# Shaping a nanobody against a UPF0033 domain

The target is a UPF0033 domain-containing protein from Pseudomonadota, or possibly one domain of it.

Target sequence: MADSPEIAHFLDISNDICPMTFVKTKLFLERLDAGALLDVRLKGPEPLNNVPRSVRDHGHEILSLAPEDPARPETDAPHRLVIRKTA

Starting nanobody: QLQLVESGGGLVQAGGSLRLSCTASGFSWVMGWFRQGPGKEREFVASILVSSGYTNYADSVKGRFTISRDNAKNTLYLQMNSLKSEDTAVYYCAALEPTDGVLLLLPGEYDYWGKGTRVTVSS

Folding the sequences together gives this model.
């Protein structure tokens, strides 16, 4: 039996400001099939608070949120948010 | 240019265990293990999204193999338990830079490859 392939997508919103951060993320997720992964690069105190909350409010699963570089944990440094699209 | 160096291959009895390592020279988005058995095409074994640690496995190795990563050492591991003769192959470390809409199981999606390390499982 062949494996079900995981499809992974990358979205960089680290140069966007609200509301475009969560708008872009929401619109991207709407295009994906259930089970797909979206790895989002983001930074800043507002996007780090607002984007994960928006994702959860729309019923999607957050698999991880962590600094891109573990030695740079400050909110102005890039982070990665990994989302699984749910039905 | 990202460089990948595998190590840890060898001869092991069926039912045994072996741990493969792959040291990367830099950052990547996705890392994975592929293998090529005698007379076969290269096939997917496991992948990990580097920053998040999220993993995916081929059905043939689920429950037996574990992919992991040491972030501080930029080193990818494959712990192989309960080895079978059908696991005999050259194992390759692969890496993929950020992009959109990739199928993680397809070797053609990956940008960087190691030279491979041979695993032989004997009865």
């Amino acid at each position: 039996m062949a494996d079900s392939p995981e499809i992974a997508h990358f979205l960089d919103i680290s140069n966007d400001i609200c509301p475009m951060t969560f708008v872009k993320t929401k619109l991207f997720l709407e295009r994906l099939d259930a089970g797909a992964l979206l790895d989002v690069r983001l930074k800043g105190p507002e996007p780090l608070n607002n984007v994960p909350r928006s994702v959860r409010d729309h019923g999607h699963e957050i698999l991880s949120l962590a600094p891109e570089d573990p030695a740079r944990p400050e909110t102005d440094a890039p982070h990665r948010l990994v989302i699984r699209k749910t039905a | 240019q990202l460089q990948l160096v595998e190590s840890g291959g060898g001869l092991v009895q069926a039912g045994g265990s072996l741990r493969l390592s792959c040291t990367a020279s830099g950052f990547s988005w996705v890392m994975g293990w592929f293998r090529q058995g005698p007379g076969k095409e290269r096939e997917f074994v496991a992948s990990i999204l580097v920053s998040s640690g999220y993993t995916n496995y081929a059905d043939s190795v689920k429950g037996r193999f574990t992919i992991s990563r040491d972030n501080a050492k930029n080193t990818l591991y494959l712990q192989m338990n309960s080895l079978k003769s059908e696991d005999t192959a050259v194992y390759y470390c692969a890496a993929l830079e950020p992009t959109d809409g990739v199928l993680l199981l397809l070797p053609g999606e990956y940008d960087y490859w190691g030279k491979g390390t041979r695993v032989t499982v004997s009865s």

The site spans a target loop around Pro5, Glu6 and Ile7, the strand bearing Ala8, His9 and Phe10, and further strands bearing Leu37, Asp39, Leu63, Arg80, Val82 and Arg84.

All structures and binding outcomes here are computed predictions, not measurements. Numbering runs sequentially along each chain, without an antibody scheme. Each variant makes substitutions in the best nanobody so far, the incumbent, and is compared with it.

## 1. Leu103→Ala and Leu105→Ile

Q: For binding, is this variant an upgrade or a downgrade?

A: A predicted upgrade, and it becomes the incumbent. Leu103 rests against target Pro5 and Ile7, whereas alanine only grazes that loop; Ile105 keeps the Pro5 contact. Binder Tyr54 and Asn56 gain hydrogen bonds to target Glu6, perhaps because reduced bulk lets the loop settle differently.

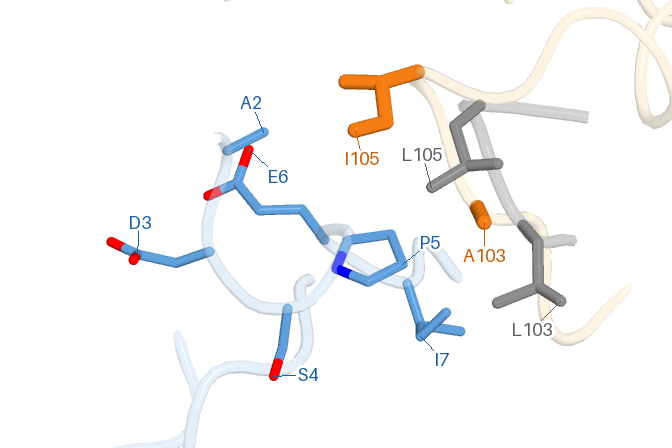
Leu103→Ala and Leu105→Ile near target Pro5, Glu6 and Ile7, with old side chains gray, new ones orange and target residues blue. Here and below, any dashes link polar atoms that lie close in one sampled model; the description keeps to bonds found in a majority of the models.

## 2. Phe27→Glu and Leu104→Ala

Q: What happens to complex formation?

A: It is predicted to be strongly disfavoured, with no reliable pose. Phe27 has no stable target contact, while Leu104 pairs its backbone with target Glu6 and leans on Ala8. Losing leucine's bulk is the likelier cause, though neither substitution is tested alone.

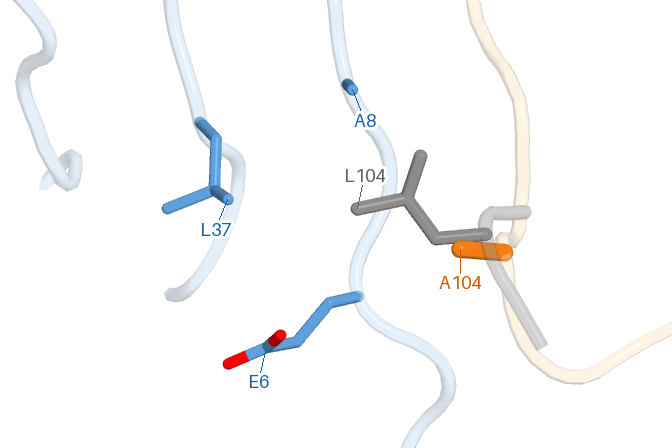
Leu104→Ala near target Glu6, Ala8 and Leu37.

## 3. Ser51→Ile and Tyr54→Ile

Q: How do these isoleucines look for binding?

A: Very poor: predicted binding deteriorates sharply, and the nanobody's placement is uncertain. In the incumbent, Ser51 touches target Arg80, while Tyr54 covers Leu37 and Leu63 and hydrogen-bonds to Glu6 and Arg84. Isoleucine has neither ring nor hydroxyl, and may also crowd position 51.

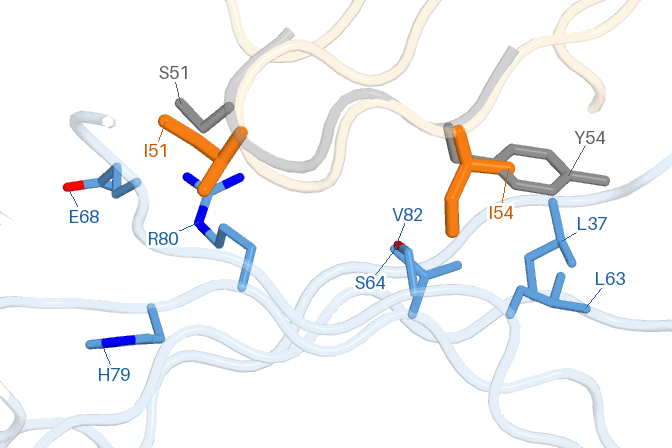
Ser51→Ile and Tyr54→Ile, laid onto the incumbent's pose, near target Leu37, Leu63, Arg80 and Val82.

## 4. Asn56→Lys and Gly101→Leu

Q: Is this pair an upgrade or a downgrade?

A: A predicted downgrade. Lys56 replaces a hydrogen bond to target Glu6 with a salt bridge, and Leu101 trades glycine's backbone hydrogen bond to target His9 for packing. These reasonable-looking contacts do not explain the decline.

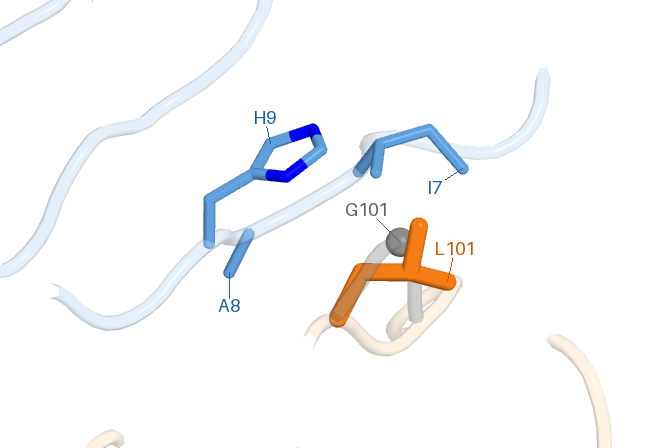
Gly101→Leu near target Ile7, Ala8 and His9.

## 5. Leu49→Tyr and Tyr54→Thr

Q: What would you predict for complex formation?

A: It is computed to be heavily disfavoured, and no trustworthy arrangement emerges. Leu49 fits against target Asp39 and Val82, where tyrosine may be too large. Thr54 probably cannot span target Leu37 and Leu63 as the ring does.

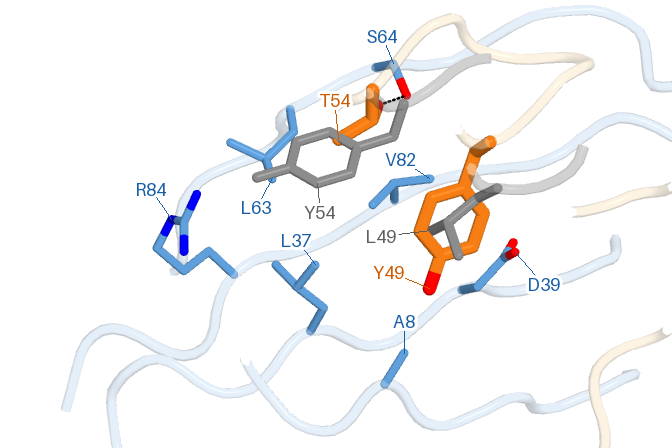
Leu49→Tyr and Tyr54→Thr near target Leu37, Asp39, Leu63 and Val82.

## 6. Trp29→Ser and Ser51→Asp

Q: How does this variant look for binding?

A: Poor: modelled binding falls steeply, leaving no dependable pose. Trp29 lies across target Ala8, His9 and Phe10 and hydrogen-bonds to Asp39, a reach serine cannot match. Any attraction between Asp51 and target Arg80 apparently fails to compensate.

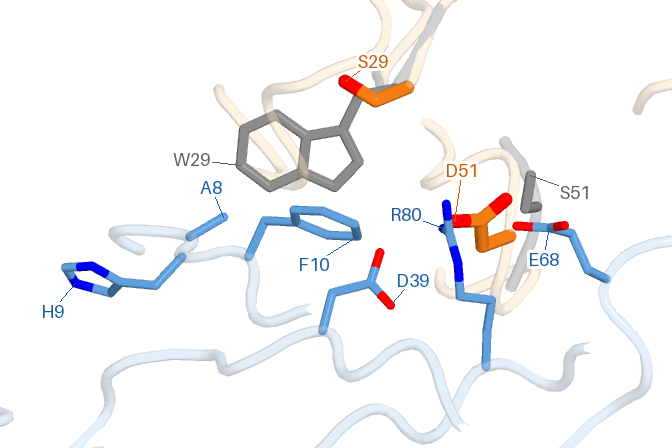
Trp29→Ser and Ser51→Asp, laid onto the incumbent's pose, near target Phe10, Asp39 and Arg80.

## 7. Trp29→Phe and Asp100→Tyr

Q: Do these aromatics make an upgrade or a downgrade?

A: A large predicted downgrade, with the binding geometry unresolved. Phenylalanine lacks the ring NH that tryptophan offers target Asp39, and replacing Asp100 may cost its hydrogen bond to target His9. Either could matter.

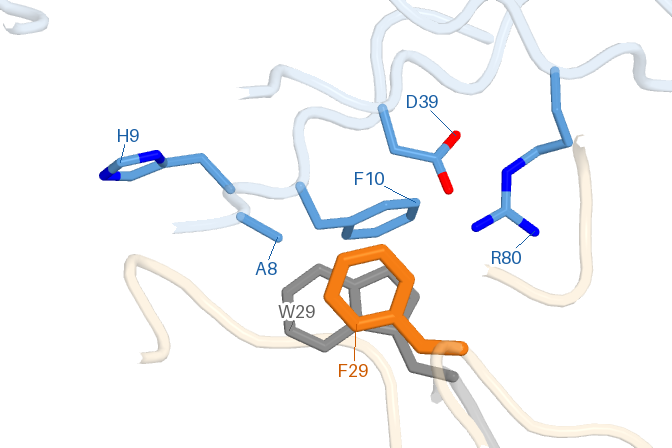
Trp29→Phe near target Ala8, His9, Phe10 and Asp39.

## 8. Pro98→Trp and Leu104→His

Q: How should complex formation respond?

A: It is predicted to be strongly disfavoured, and the new contacts cannot be trusted. Pro98 sits against target Phe10 and Leu104 against target Ala8. Tryptophan may distort the binder's loop, while polar histidine may suit Ala8's methyl group poorly.

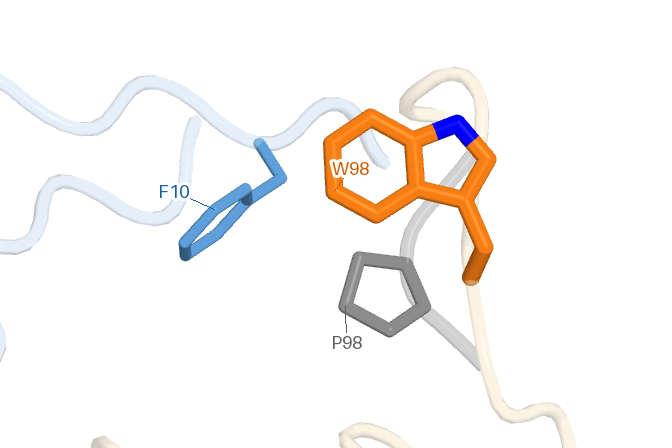
Pro98→Trp, laid onto the incumbent's pose, near target Phe10.

## 9. Asp100→Glu and Val102→Pro

Q: How does this pair look for binding?

A: Very promising: predicted binding improves greatly, and both substitutions are kept. The pose shifts, and position 100 gives up its hydrogen bond to target His9. Pro102, lacking a backbone NH, loses valine's pairing with target Ala8 and nestles against Glu6 and His9.

Binder Ala103 now pairs with the backbone of target Ile7 and Ala8, and binder Leu49 reaches Ala8. This new alignment plausibly outweighs the hydrogen bonds to target Glu6 lost by Tyr54, Asn56 and Leu104.

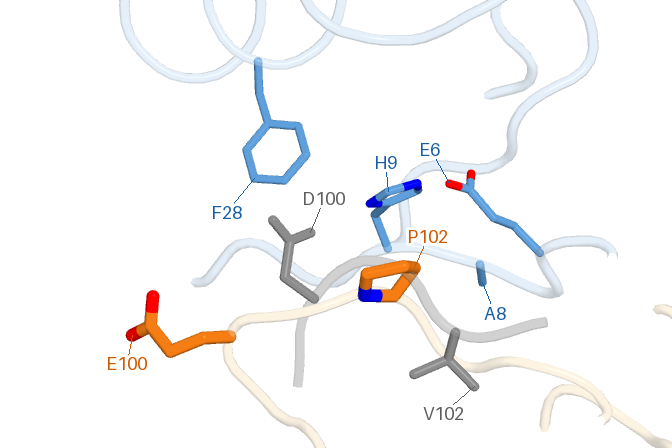
Asp100→Glu and Val102→Pro near target Glu6, Ala8 and His9.

## 10. Tyr54→His and Leu104→Ala

Q: Against the new incumbent, upgrade or downgrade?

A: A large predicted downgrade. His54 keeps target Leu37 and hydrogen-bonds to Glu6, but loses Leu63. Ala104 gives up leucine's packing against target Glu6, and binder Ala103 loses its backbone bond to Ile7. An added polar contact seems insufficient to repay the lost packing.

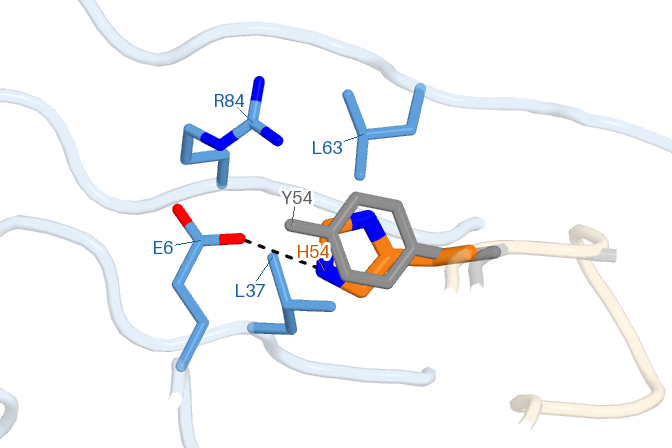
Tyr54→His near target Glu6, Leu37, Leu63 and Arg84.

## 11. Trp29→Phe and Thr99→Lys

Q: What do you expect for complex formation?

A: It is predicted to be strongly disfavoured. Phe29 still covers target Ala8, His9 and Phe10, but touches Asp39 without a hydrogen bond. Lys99 brushes target Phe10, whereas threonine has no lasting contact. Since contacts are gained elsewhere, the missing Asp39 bond is a plausible cause.

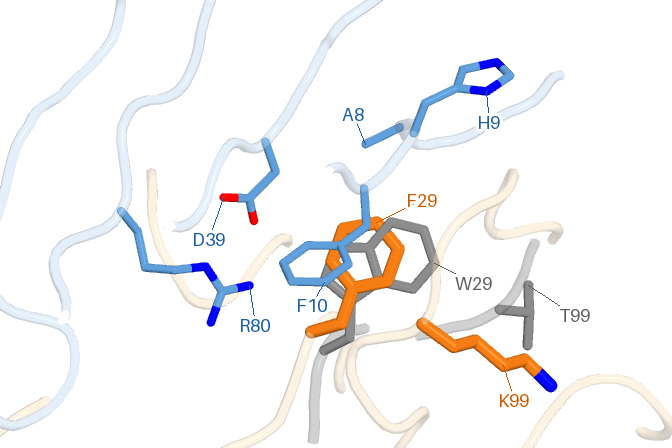
Trp29→Phe and Thr99→Lys near target Ala8, His9, Phe10 and Asp39.

## 12. Phe27→Glu and Leu106→Gly

Q: How does binding look here?

A: Unremarkable: predicted binding is about unchanged, so the incumbent stays. Glu27 lies near the like-charged target Glu68, and Gly106 loses a glancing contact with target Ser4. The pose shifts, with binder Lys62 gaining a salt bridge to target Asp3 and binder Leu49 losing its packing. Gains and losses may cancel.

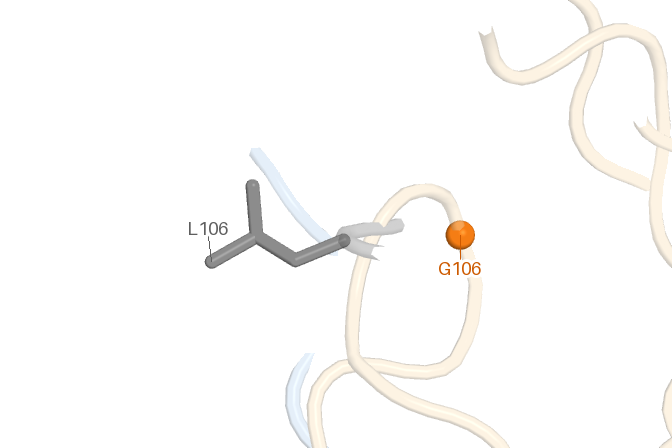
Leu106→Gly, with the incumbent laid onto the new pose and no target residue near enough to draw.

## 13. Ser52→Ala and Thr99→Lys

Q: Is this variant an upgrade or a downgrade?

A: A predicted upgrade, and both substitutions carry forward. Ala52 touches target Val82 as serine does, and Lys99 skims target Phe10. Contacts change little, though a methyl group may suit valine better than a hydroxyl. Lysine's acceptability here also points to Trp29→Phe as the problem in variant 11.

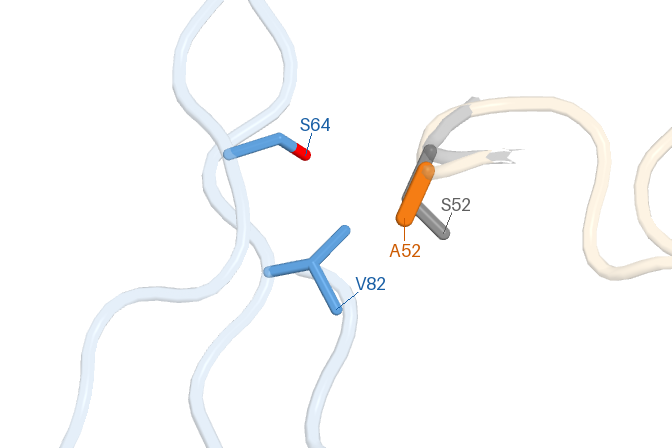
Ser52→Ala near target Ser64 and Val82.

## 14. Pro102→Val and Ala103→Tyr

Q: What becomes of complex formation?

A: It is predicted to be heavily disfavoured. The pose shifts, and Val102 resumes backbone pairing with target Ala8. Tyr103 leans on target Pro5 and Ile7 but loses alanine's backbone bonds to Ile7 and Ala8. Together, the substitutions appear to undo the alignment reached in variant 9.

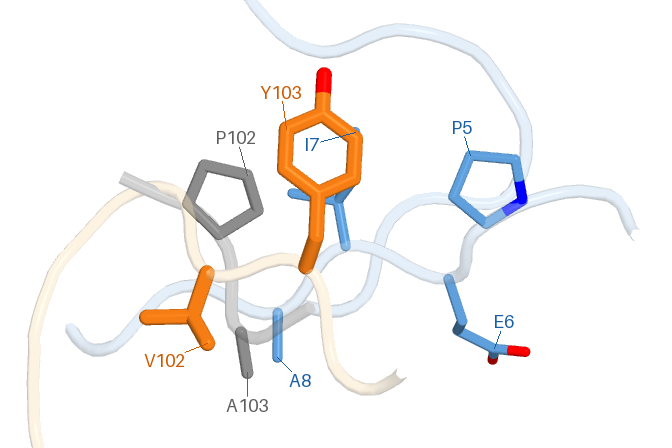
Pro102→Val and Ala103→Tyr, with the incumbent laid onto the new pose, near target Pro5, Glu6, Ile7 and Ala8.

## 15. Leu49→Met and Leu106→Tyr

Q: How do these replacements look for binding?

A: Poor: computed binding deteriorates sharply. Met49 keeps target Ala8 and Val82 and adds Leu37 and Asp39. Tyr106 exchanges a faint touch on target Ser4 for packing against Pro5. The added contacts leave this outcome unexplained.

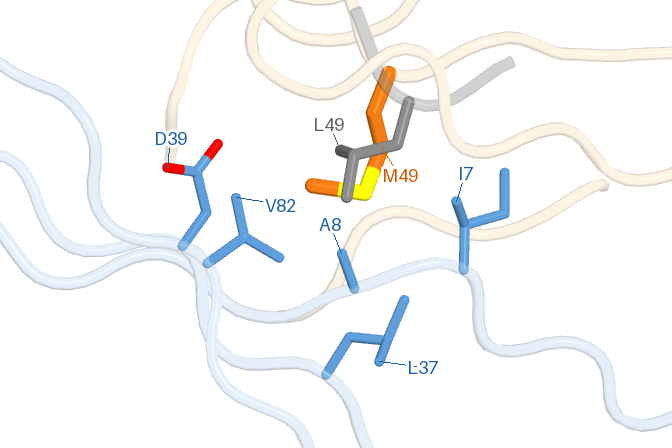
Leu49→Met near target Ala8, Leu37, Asp39 and Val82.

## 16. Trp29→Asn and Ile105→Leu

Q: For binding, upgrade or downgrade?

A: A large predicted downgrade. In a shifted pose, Asn29 hydrogen-bonds to target Asp39 and meets Arg80, but leaves Ala8, His9 and Phe10. Leu105 keeps target Ile7 and loses Pro5. The Asp39 bond seems insufficient without the surrounding packing.

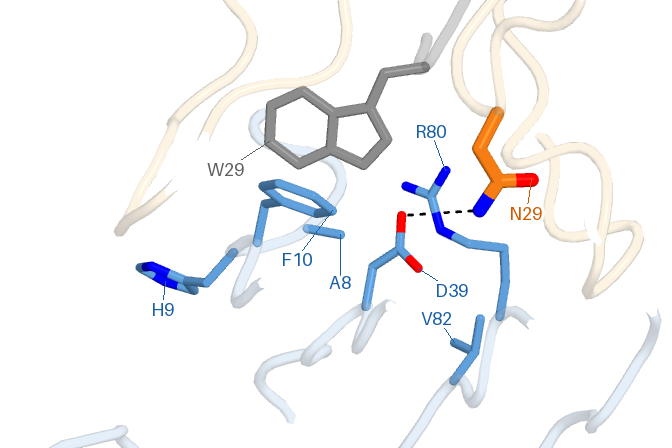
Trp29→Asn near target Ala8, His9, Phe10, Asp39 and Arg80.

## What this target wants

The best design is variant 13, predicted to bind far better than the start, with a confidently modelled interface. It carries Ser52→Ala, Thr99→Lys, Asp100→Glu, Val102→Pro, Leu103→Ala and Leu105→Ile.

Final nanobody: QLQLVESGGGLVQAGGSLRLSCTASGFSWVMGWFRQGPGKEREFVASILVSAGYTNYADSVKGRFTISRDNAKNTLYLQMNSLKSEDTAVYYCAALEPKEGPALILPGEYDYWGKGTRVTVSS

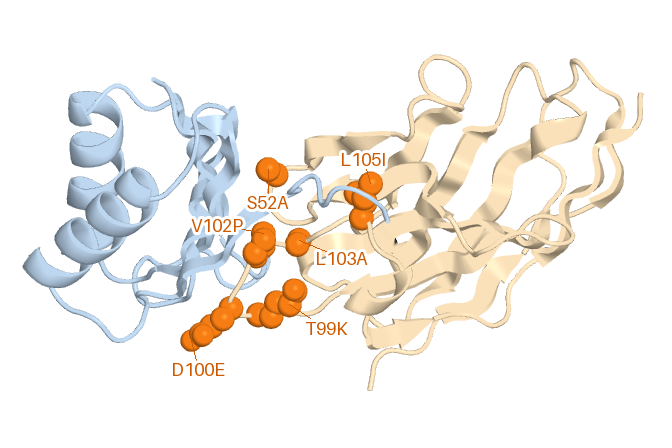
The final complex, with the target pale blue, the binder pale orange and side chains that differ from the start as orange spheres.

The predictions favour a binder loop that pairs its backbone with target Ile7 and Ala8. Rigid Pro102 and small Ala103 suit that arrangement, with hydrophobic Leu104 and Ile105 following the target from Ser4 to Ile7, and Pro98 meeting Phe10.

They also favour tryptophan at binder position 29, which both covers target Ala8 to Phe10 and hydrogen-bonds to Asp39. Nearby, the preferred binder residues are Tyr54 against target Leu37, Leu49 and Ala52 against Val82, and small, polar Ser51 beside Asp39 and Arg80.

Because substitutions come in pairs, these individual preferences remain inferences. On that footing, the predictions advise against shrinking binder Trp29, Tyr54 or Leu104, replacing Leu49, or adding bulk at 98 or 103, and against assuming that more contacts mean tighter binding.